# Design review: a nanobody against the AbiEii toxin

The target is the nucleotidyl transferase AbiEii toxin (type IV toxin–antitoxin system) from Bacillales.

Target sequence: MGCNMRLNHLPGLTKPLLITAESLNRAEQVWLLGGSCSLLLQGVKLEKAPRDIDIYADAGGISKLHRELNFWAAVTPHLDEEGMYKSVLSHYAIEGYPVELVGGFSVTSHDSAYHVEVEHLLYDWAPENRIQDVSFRLMPLSHELVFNVLRDREDRYKAIADVIWQQPENHAELLKMILSRNNWSQSHLSIIHRLTGITL

Starting nanobody, numbered sequentially along the chain: EVQLVESGGGLVQAGGSLRLFCAASGFTVSSSSIAWLRQAPGKRREWVALISSKGTIYYADSVKDRFTISRDNAKNTVSLQMNSLKPEDTAIYFCARLQPGDDHLWGQGTQVTVSS

Folding the sequences together gives this model.
């Protein structure tokens, strides 16, 4: 089942996104489209159009995914640890757009620690999207909610929660699994509960 | 406040040189990945140069051997030395701090115009 999102919502990103997705699909590795592109395709209202393409995978899949994007590489995969973020990070320029590949993503914010498990947890919950016969999966909204709470992006996490609230039963189980598998401060848990009504 | 401010743009004759600066406040450039991109009228935004958090440097083929990116930790700036400028280098030049999760920080851009 594909998304009904119209391409006119991403007019400058369609070609770079298709090239990226077609290339990554050849790696036969699990990956997800995240960030503002994923949010827009899932009906989240954003104030600014996406300026880049964000790809997530587990660290173990990065070498094969990179191999398919190497032609466009600006920065090859390397361990990056800055501020609240840790990942195996790489950057590409595809049709003039920045594309980043983020492997083994971890986020630490105050007393909360979140390790993103793409293959082991998120992928089976990830909605499928199709553009011009190219299929890929989107980072689930439960992930995007907690990630944007951790980085204090109130504009984003409120907009994400509005979509979740329309059908909370579609998101509740994954959200509980993300919360139970990671460490969360009481203040972050309170924000998540207030936004979603979902009790741990 | 965390921000990037570009400077050093202007009008220059073909064959000339300019030096662009990207000044950071609220974070240090020494442990950051900083990129220069450019956008000419009616064209797609393109990568120009990047210096990674580990000091690895990349250049687009079109500017390789003419442009030099460098980091000045004491001044907390990243600069782009542009030599042998061509009319095709005319664009708005942006610097950006790159981070995972589309947490990128962008400057407002500085105009470079290369006349024949």
């Amino acid at each position: 089942m594909g998304c009904n999102m119209r391409l006119n919502h991403l007019p400058g990103l369609t070609k770079p996104l298709l090239i990226t997705a077609e290339s990554l699909n050849r790696a036969e590795q699990v990956w997800l489209l995240g960030g503002s592109c994923s949010l827009l395709l899932q009906g989240v209202k954003l104030e600014k159009a996406p300026r880049d393409i964000d790809i997530y995978a587990d660290a173990g899949g990065i070498s094969k995914l990179h191999r398919e994007l190497n032609f466009w590489a600006a920065v090859t995969p390397h361990l990056d640890e800055e501020g609240m973020y840790k990942s195996v990070l790489s950057h590409y320029a595809i049709e003039g757009y920045p594309v980043e590949l983020v492997g083994g993503f971890s986020v630490t914010s105050h007393d909360s620690a979140y390790h993103v498990e793409v293959e082991h947890l998120l992928y089976d919950w990830a909605p499928e999207n199709r553009i011009q016969d190219v299929s890929f999966r989107l980072m689930p909204l439960s992930h995007e909610l907690v990630f944007n709470v951790l980085r204090d992006r109130e504009d984003r996490y409120k907009a994400i929660a509005d979509v979740i609230w329309q059908q909370p039963e579609n998101h509740a189980e994954l959200l509980k699994m993300i919360l139970s598998r990671n460490n969360w401060s009481q203040s972050h848990l309170s924000i998540i509960h207030r936004l979603t009504g979902i009790t741990l | 406040e965390v921000q990037l401010v570009e400077s050093g743009g202007g009008l220059v004759q073909a064959g000339g040189s300019l030096r662009l600066f990207c000044a950071a406040s609220g974070f240090t450039v020494s442990s950051s990945s900083i990129a220069w991109l450019r956008q000419a009228p009616g064209k797609r935004r393109e990568w120009v140069a990047l210096i990674s958090s580990k000091g690895t440097i990349y250049y687009a083929d079109s500017v390789k051997d003419r442009f030099t990116i460098s980091r000045d930790n004491a001044k907390n700036t990243v600069s782009l030395q542009m030599n042998s400028l061509k009319p095709e280098d005319t664009a708005i030049y942006f610097c950006a701090r790159l981070q995972p999760g589309d947490d990128h920080l962008w400057g407002q851009g500085t105009q470079v115009t290369v006349s024949s």

Every structure and binding outcome here comes from prediction, and nothing was measured.

## CDR2 and CDR3 at the target's polar residues

The first candidate carried Ser53Gly in CDR2, where the serine hydrogen-bonded to target Asp80. The change was predicted to be neutral, so the starting design remained the template, the best design so far. Glycine only grazed target Glu82, while framework Trp106 gained contact with target Pro98. The serine's bond was apparently dispensable in this setting.

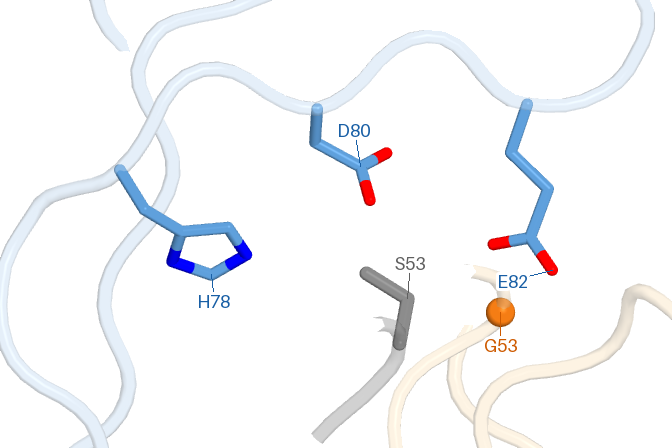
Ser53Gly near target His78, Asp80 and Glu82, with the old side chain in gray, the new one in orange and target residues in blue. Only one of the repeated predictions is pictured each time, with dashes for its possible hydrogen bonds; a bond that most other predictions lack is treated as absent in the text.

Asp103Trp replaced a CDR3 residue that formed a salt bridge with target Arg151. Predicted binding weakened sharply, and the candidate was dropped. No reliable pose emerged, but exchanging a small, paired charge for a bulky ring plausibly cost both attraction and fit.

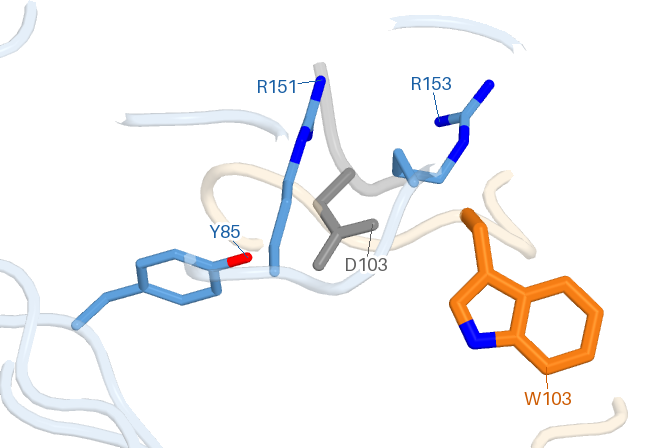
Asp103Trp laid onto the earlier pose, with target Tyr85, Arg151 and Arg153.

## CDR2 along target residues 74–78

Thr56Glu altered a CDR2 residue with no consistent target contact. It was predicted to strengthen binding and became the template. The glutamate hydrogen-bonded to target Thr76, probably helped by its longer reach. Elsewhere, binder Ser31 gained a bond to target Glu82 and binder Asp102 lost its salt bridge to target Arg151, so the effect may not have been purely local.

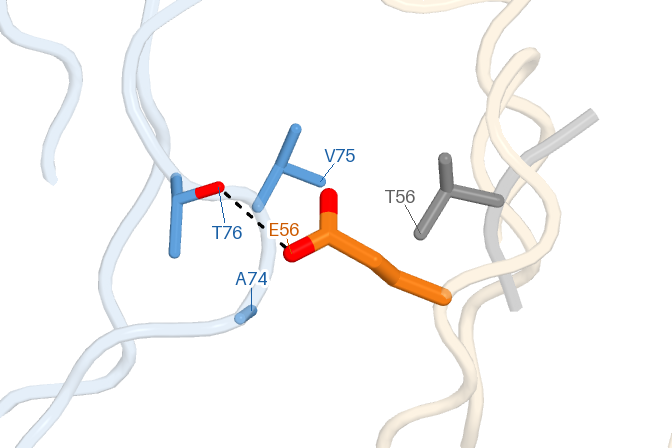
Thr56Glu beside target Ala74, Val75 and Thr76.

The next candidate combined Glu56Met, at the residue bonded to target Thr76, with Leu98Tyr in CDR3, where leucine rested against target His91. The pair was predicted to be strongly deleterious and was discarded. The binding mode was left uncertain. Methionine cannot reproduce glutamate's hydrogen bonding well, and tyrosine may have been too large, but their effects could not be separated.

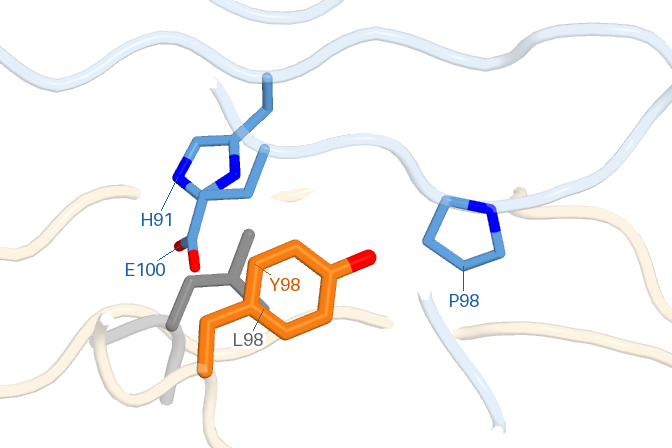
Leu98Tyr with target His91, Pro98 and Glu100.

Lys54Gln and Tyr58Phe came together in CDR2. The lysine had lain against target His78, and the tyrosine against target Ala74 and Ala93. Binding was predicted to strengthen, and both changes entered the template. In a shifted pose, Gln54 only brushed target Leu79 and Glu81, while Phe58 packed against target Val75 and His78. Binder Trp47 also reached target Val75, and the binder's Ser33 backbone bonded to target Glu82. A ring without a hydroxyl may suit the patch around Val75, although neither change was tested alone.

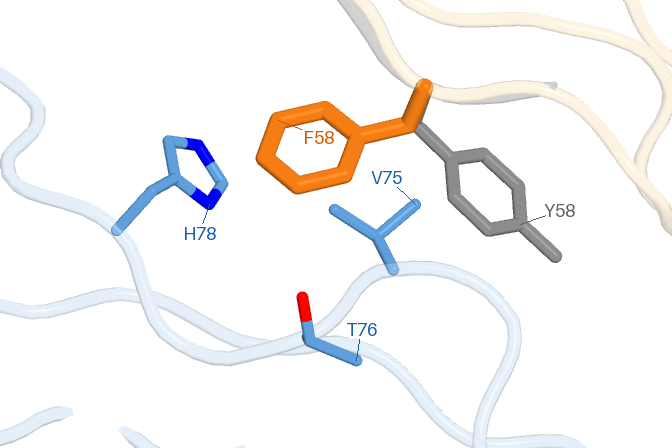
Tyr58Phe with target Val75, Thr76 and His78, the old binder laid onto the new pose.

Phe58Gln replaced that ring on target Val75 and His78. It was paired with Gln99Asp in CDR3, where glutamine had hydrogen-bonded to target Glu82 and leaned on target Tyr85. A large loss of binding was predicted, and the template stood. The model settled on no trustworthy pose. Lost aromatic packing and a negative charge near Glu82 were both plausible causes.

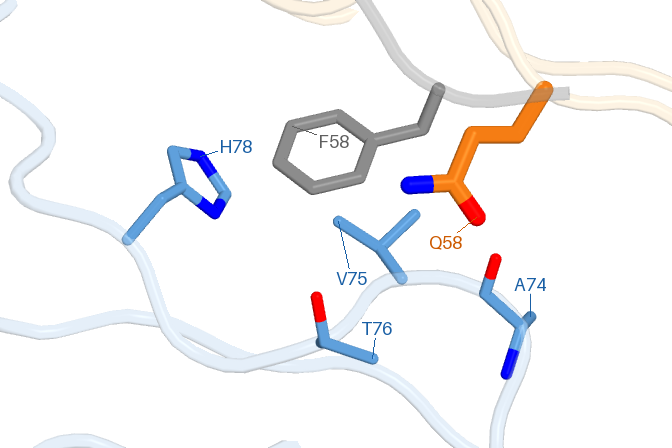
Phe58Gln with target Ala74, Val75, Thr76 and His78.

## The CDR3 tip near target Tyr56 and Phe105

Gly101Met added a side chain where the binder had used only its backbone, hydrogen-bonding to target Glu100 and Arg151. This change was predicted to be beneficial and was carried forward. Methionine kept those bonds and packed against target Asp54, Tyr56, Val102, Phe105 and Phe147. Its flexible, nonpolar side chain probably filled a largely hydrophobic space that glycine had left empty.

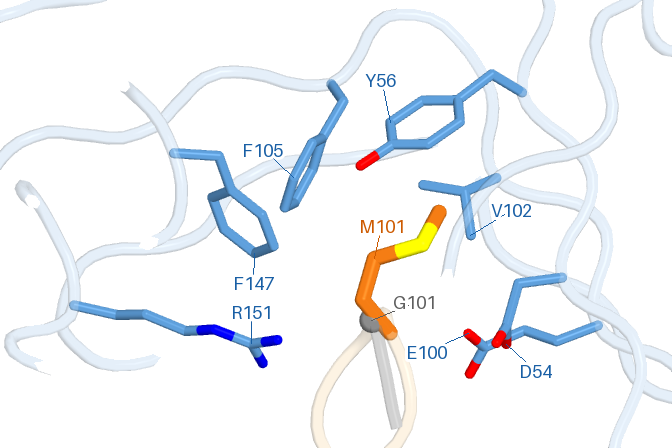
Gly101Met among target Asp54, Tyr56, Glu100, Val102, Phe105, Phe147 and Arg151.

## CDR1 and CDR3 around target Glu82

Ser33Asp changed the CDR1 residue whose backbone bonded to target Glu82. It was predicted to weaken binding and was not kept. The aspartate hydrogen-bonded to target His78 but sat close to target Asp80. The pose moved, and binder Ser32 and Ser53 lost their bonds to target Glu82 and Asp80, respectively. Repulsion between the acids likely outweighed the new bond.

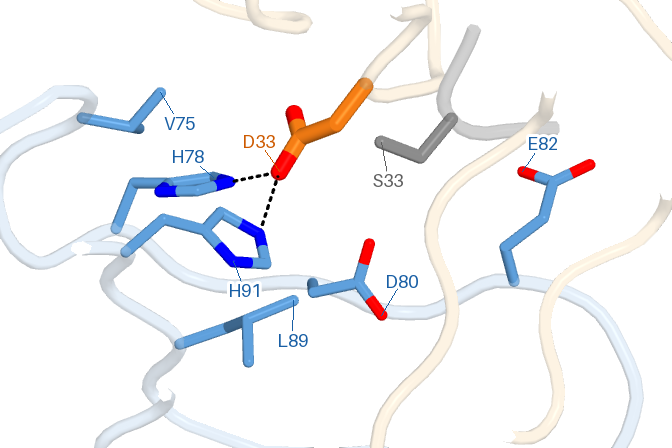
Ser33Asp with target Val75, His78, Asp80, Glu82, Leu89 and His91.

Leu98Val and Gln99Arg were made together in CDR3. By then the leucine only skimmed target Glu82 and His91, and the glutamine lay against target Tyr85. Stronger binding was predicted, making this candidate the template. Valine remained just as peripheral, whereas arginine kept the Tyr85 contact and added a salt bridge to Glu82. That charge pairing was the likelier explanation, though no candidate isolated it.

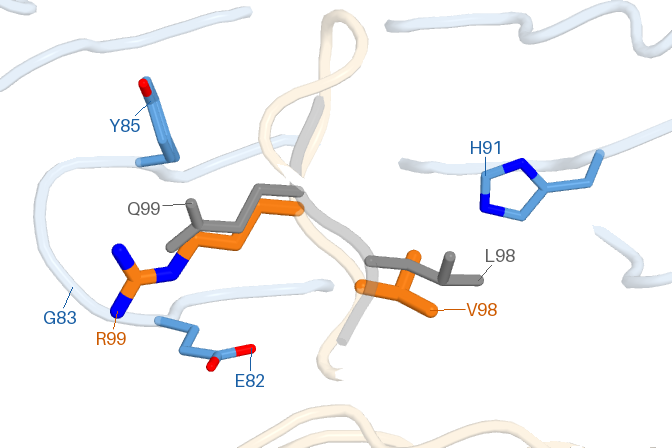
Gln99Arg and Leu98Val with target Glu82, Gly83, Tyr85 and His91.

In CDR1, Ser32Lys replaced a serine that hydrogen-bonded to target Glu82. The change was predicted to weaken binding greatly and was set aside. Lysine formed a salt bridge with Glu82 and bonded to the target's Glu81 backbone, but the pose shifted. Binder Ser33 lost its backbone bond to Glu82, and framework Arg44 and Trp47 lost contact with target Gly96 and Ala74, respectively. Accommodating the long side chain seemingly cost more than its charge returned.

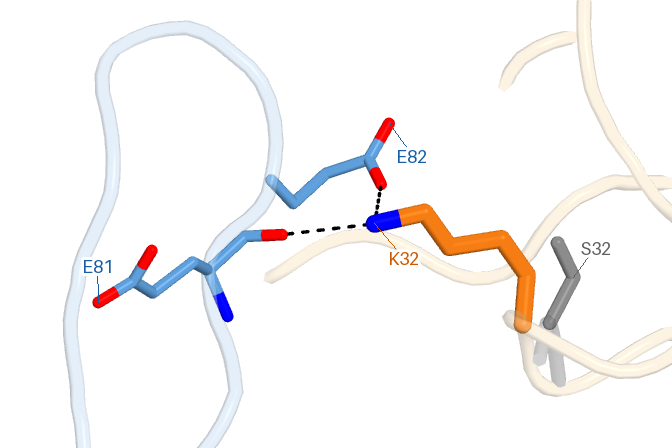
Ser32Lys with target Glu81 and Glu82, the old binder laid onto the new pose.

Ser33Asn and Arg99Ser both changed partners of target Glu82: the serine bound it through its backbone, while the arginine formed a salt bridge and also touched target Tyr85. Together they were predicted to be highly deleterious, leaving the template unchanged. Ser99 still touched Tyr85 but lacked the bridge. Asn33 bonded to target Asp80, while binder Ser53 lost its bonds to Asp80 and the target's Glu81 backbone. Either disruption could have contributed.

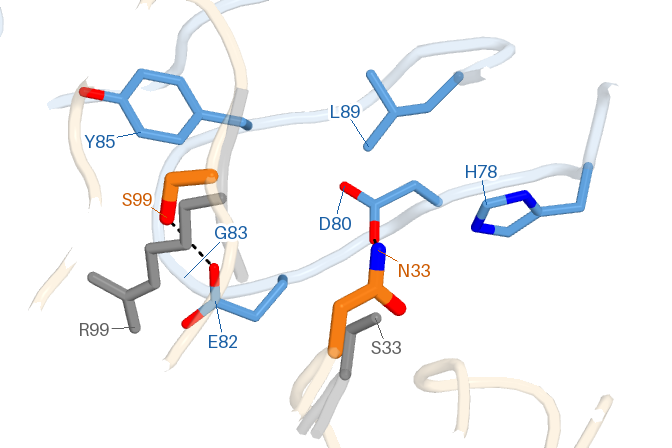
Arg99Ser and Ser33Asn with target His78, Asp80, Glu82, Gly83, Tyr85 and Leu89.

## CDR2 and the CDR3 base facing target residues 78–82

Leu50Arg and Ser52Asp altered CDR2 residues that lightly touched target His78, with the leucine also grazing target Val75. Predicted binding fell steeply, and neither was retained. Arg50 hydrogen-bonded to target His91 and Asp52 of the binder stayed marginal, but binder Trp47 lost its packing on target Ala74, Val75 and His91. The new charges may have disturbed this neighboring framework contact.

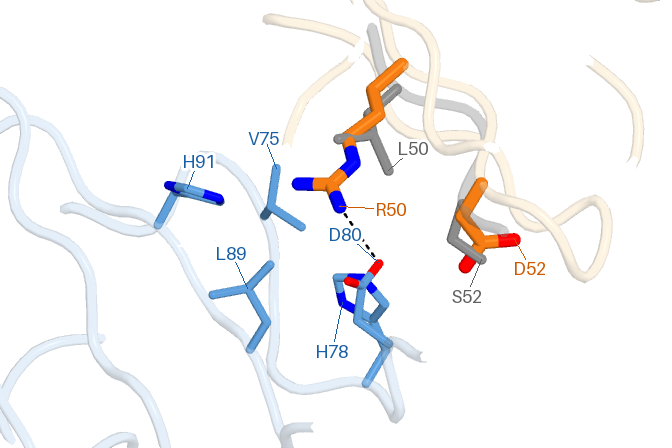
Leu50Arg and Ser52Asp with target Val75, His78, Asp80, Leu89 and His91.

Ser53Asp changed a serine that now bonded to both target Asp80 and the target's Glu81 backbone. The prediction was for weaker binding, so the template stayed. Aspartate kept the backbone bond but pressed against the target's acidic stretch from Asp80 to Glu82, and binder Arg99 lost its salt bridge. Since glycine had been tolerated earlier, the added negative charge was a likelier problem than the missing hydroxyl.

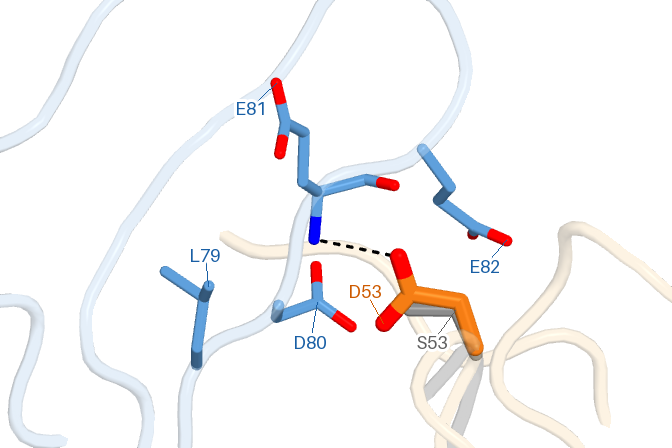
Ser53Asp with target Leu79, Asp80, Glu81 and Glu82.

Ser52Lys and Tyr59His replaced CDR2 residues in faint contact with target His78 and Ala74, respectively. This candidate was predicted to bind much more weakly and was rejected. Lys52 engaged His78 and formed a salt bridge with target Asp80, while His59 made no lasting contact. Binder Ser32 and Ser53 lost their hydrogen bonds to the target, suggesting that lysine crowded its neighbors, though His59 may have shared responsibility.

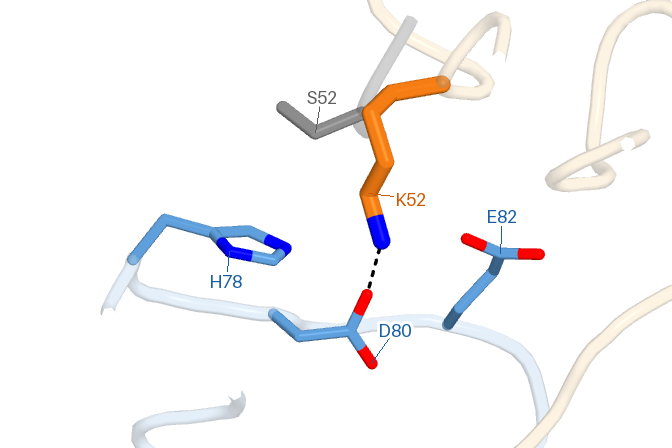
Ser52Lys with target His78, Asp80 and Glu82.

Ser52Leu, at the same light contact with target His78, was combined with Arg97His in CDR3, where arginine packed against target Glu82 and formed a salt bridge with it. The combination was predicted to be severely deleterious and was not adopted. Leucine packed on His78, and histidine offered Glu82 a hydrogen bond in place of the bridge. Binder Ser53 again lost its bonds, and binder Trp47 left target Val75. Added bulk and lost charge could each have mattered.

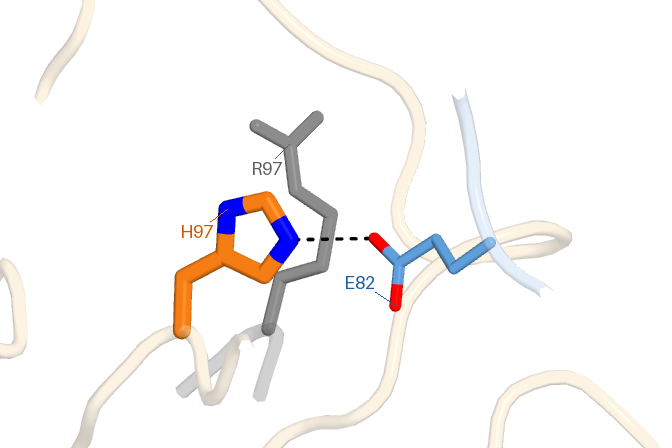
Arg97His beside target Glu82.

## The resulting interface

The best design was the template established by Leu98Val and Gln99Arg, which also carried Lys54Gln, Thr56Glu, Tyr58Phe and Gly101Met. It was predicted to bind far more strongly than the starting nanobody, with a confidently modelled interface.

Final sequence: EVQLVESGGGLVQAGGSLRLFCAASGFTVSSSSIAWLRQAPGKRREWVALISSQGEIFYADSVKDRFTISRDNAKNTVSLQMNSLKPEDTAIYFCARVRPMDDHLWGQGTQVTVSS

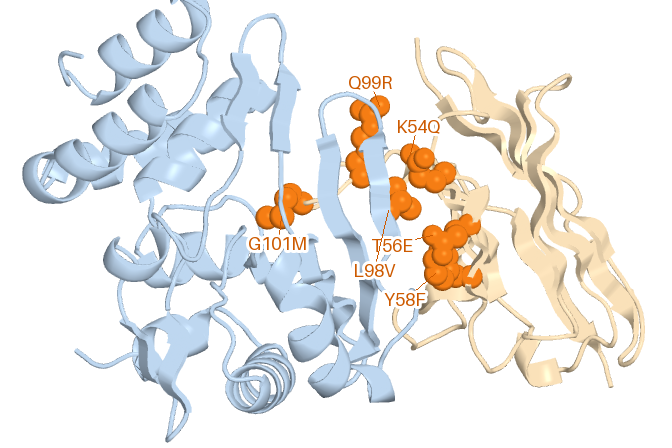
The final complex, with the target in pale blue, the binder in pale orange and side chains that differ from the start as orange spheres.

## What the predictions favor

The predictions favored nonpolar packing in two regions. At the CDR3 tip, binder Pro100 and Met101 covered target Val102, Phe105 and nearby aromatics, with the Met101 backbone bonded to target Glu100 and Arg151. Around target Val75, the binder's Trp47 and Phe58 supplied aromatic rings. Glutamate was favored over threonine at binder position 56, although its bond to target Thr76 was not a steady feature of the final interface.

The target's acidic stretch from Asp80 to Glu82 was best met by arginines at binder positions 97 and 99 and by small, uncharged residues at 32, 33 and 53. Every candidate that enlarged binder Ser52 fared poorly, though each carried a second change.

The predictions argued against acids facing that stretch, tryptophan at binder position 103, and changes that dislodged binder Trp47. They also disfavored lysine at binder position 32 and, less certainly, 52, where a new salt bridge came at the expense of existing hydrogen bonds.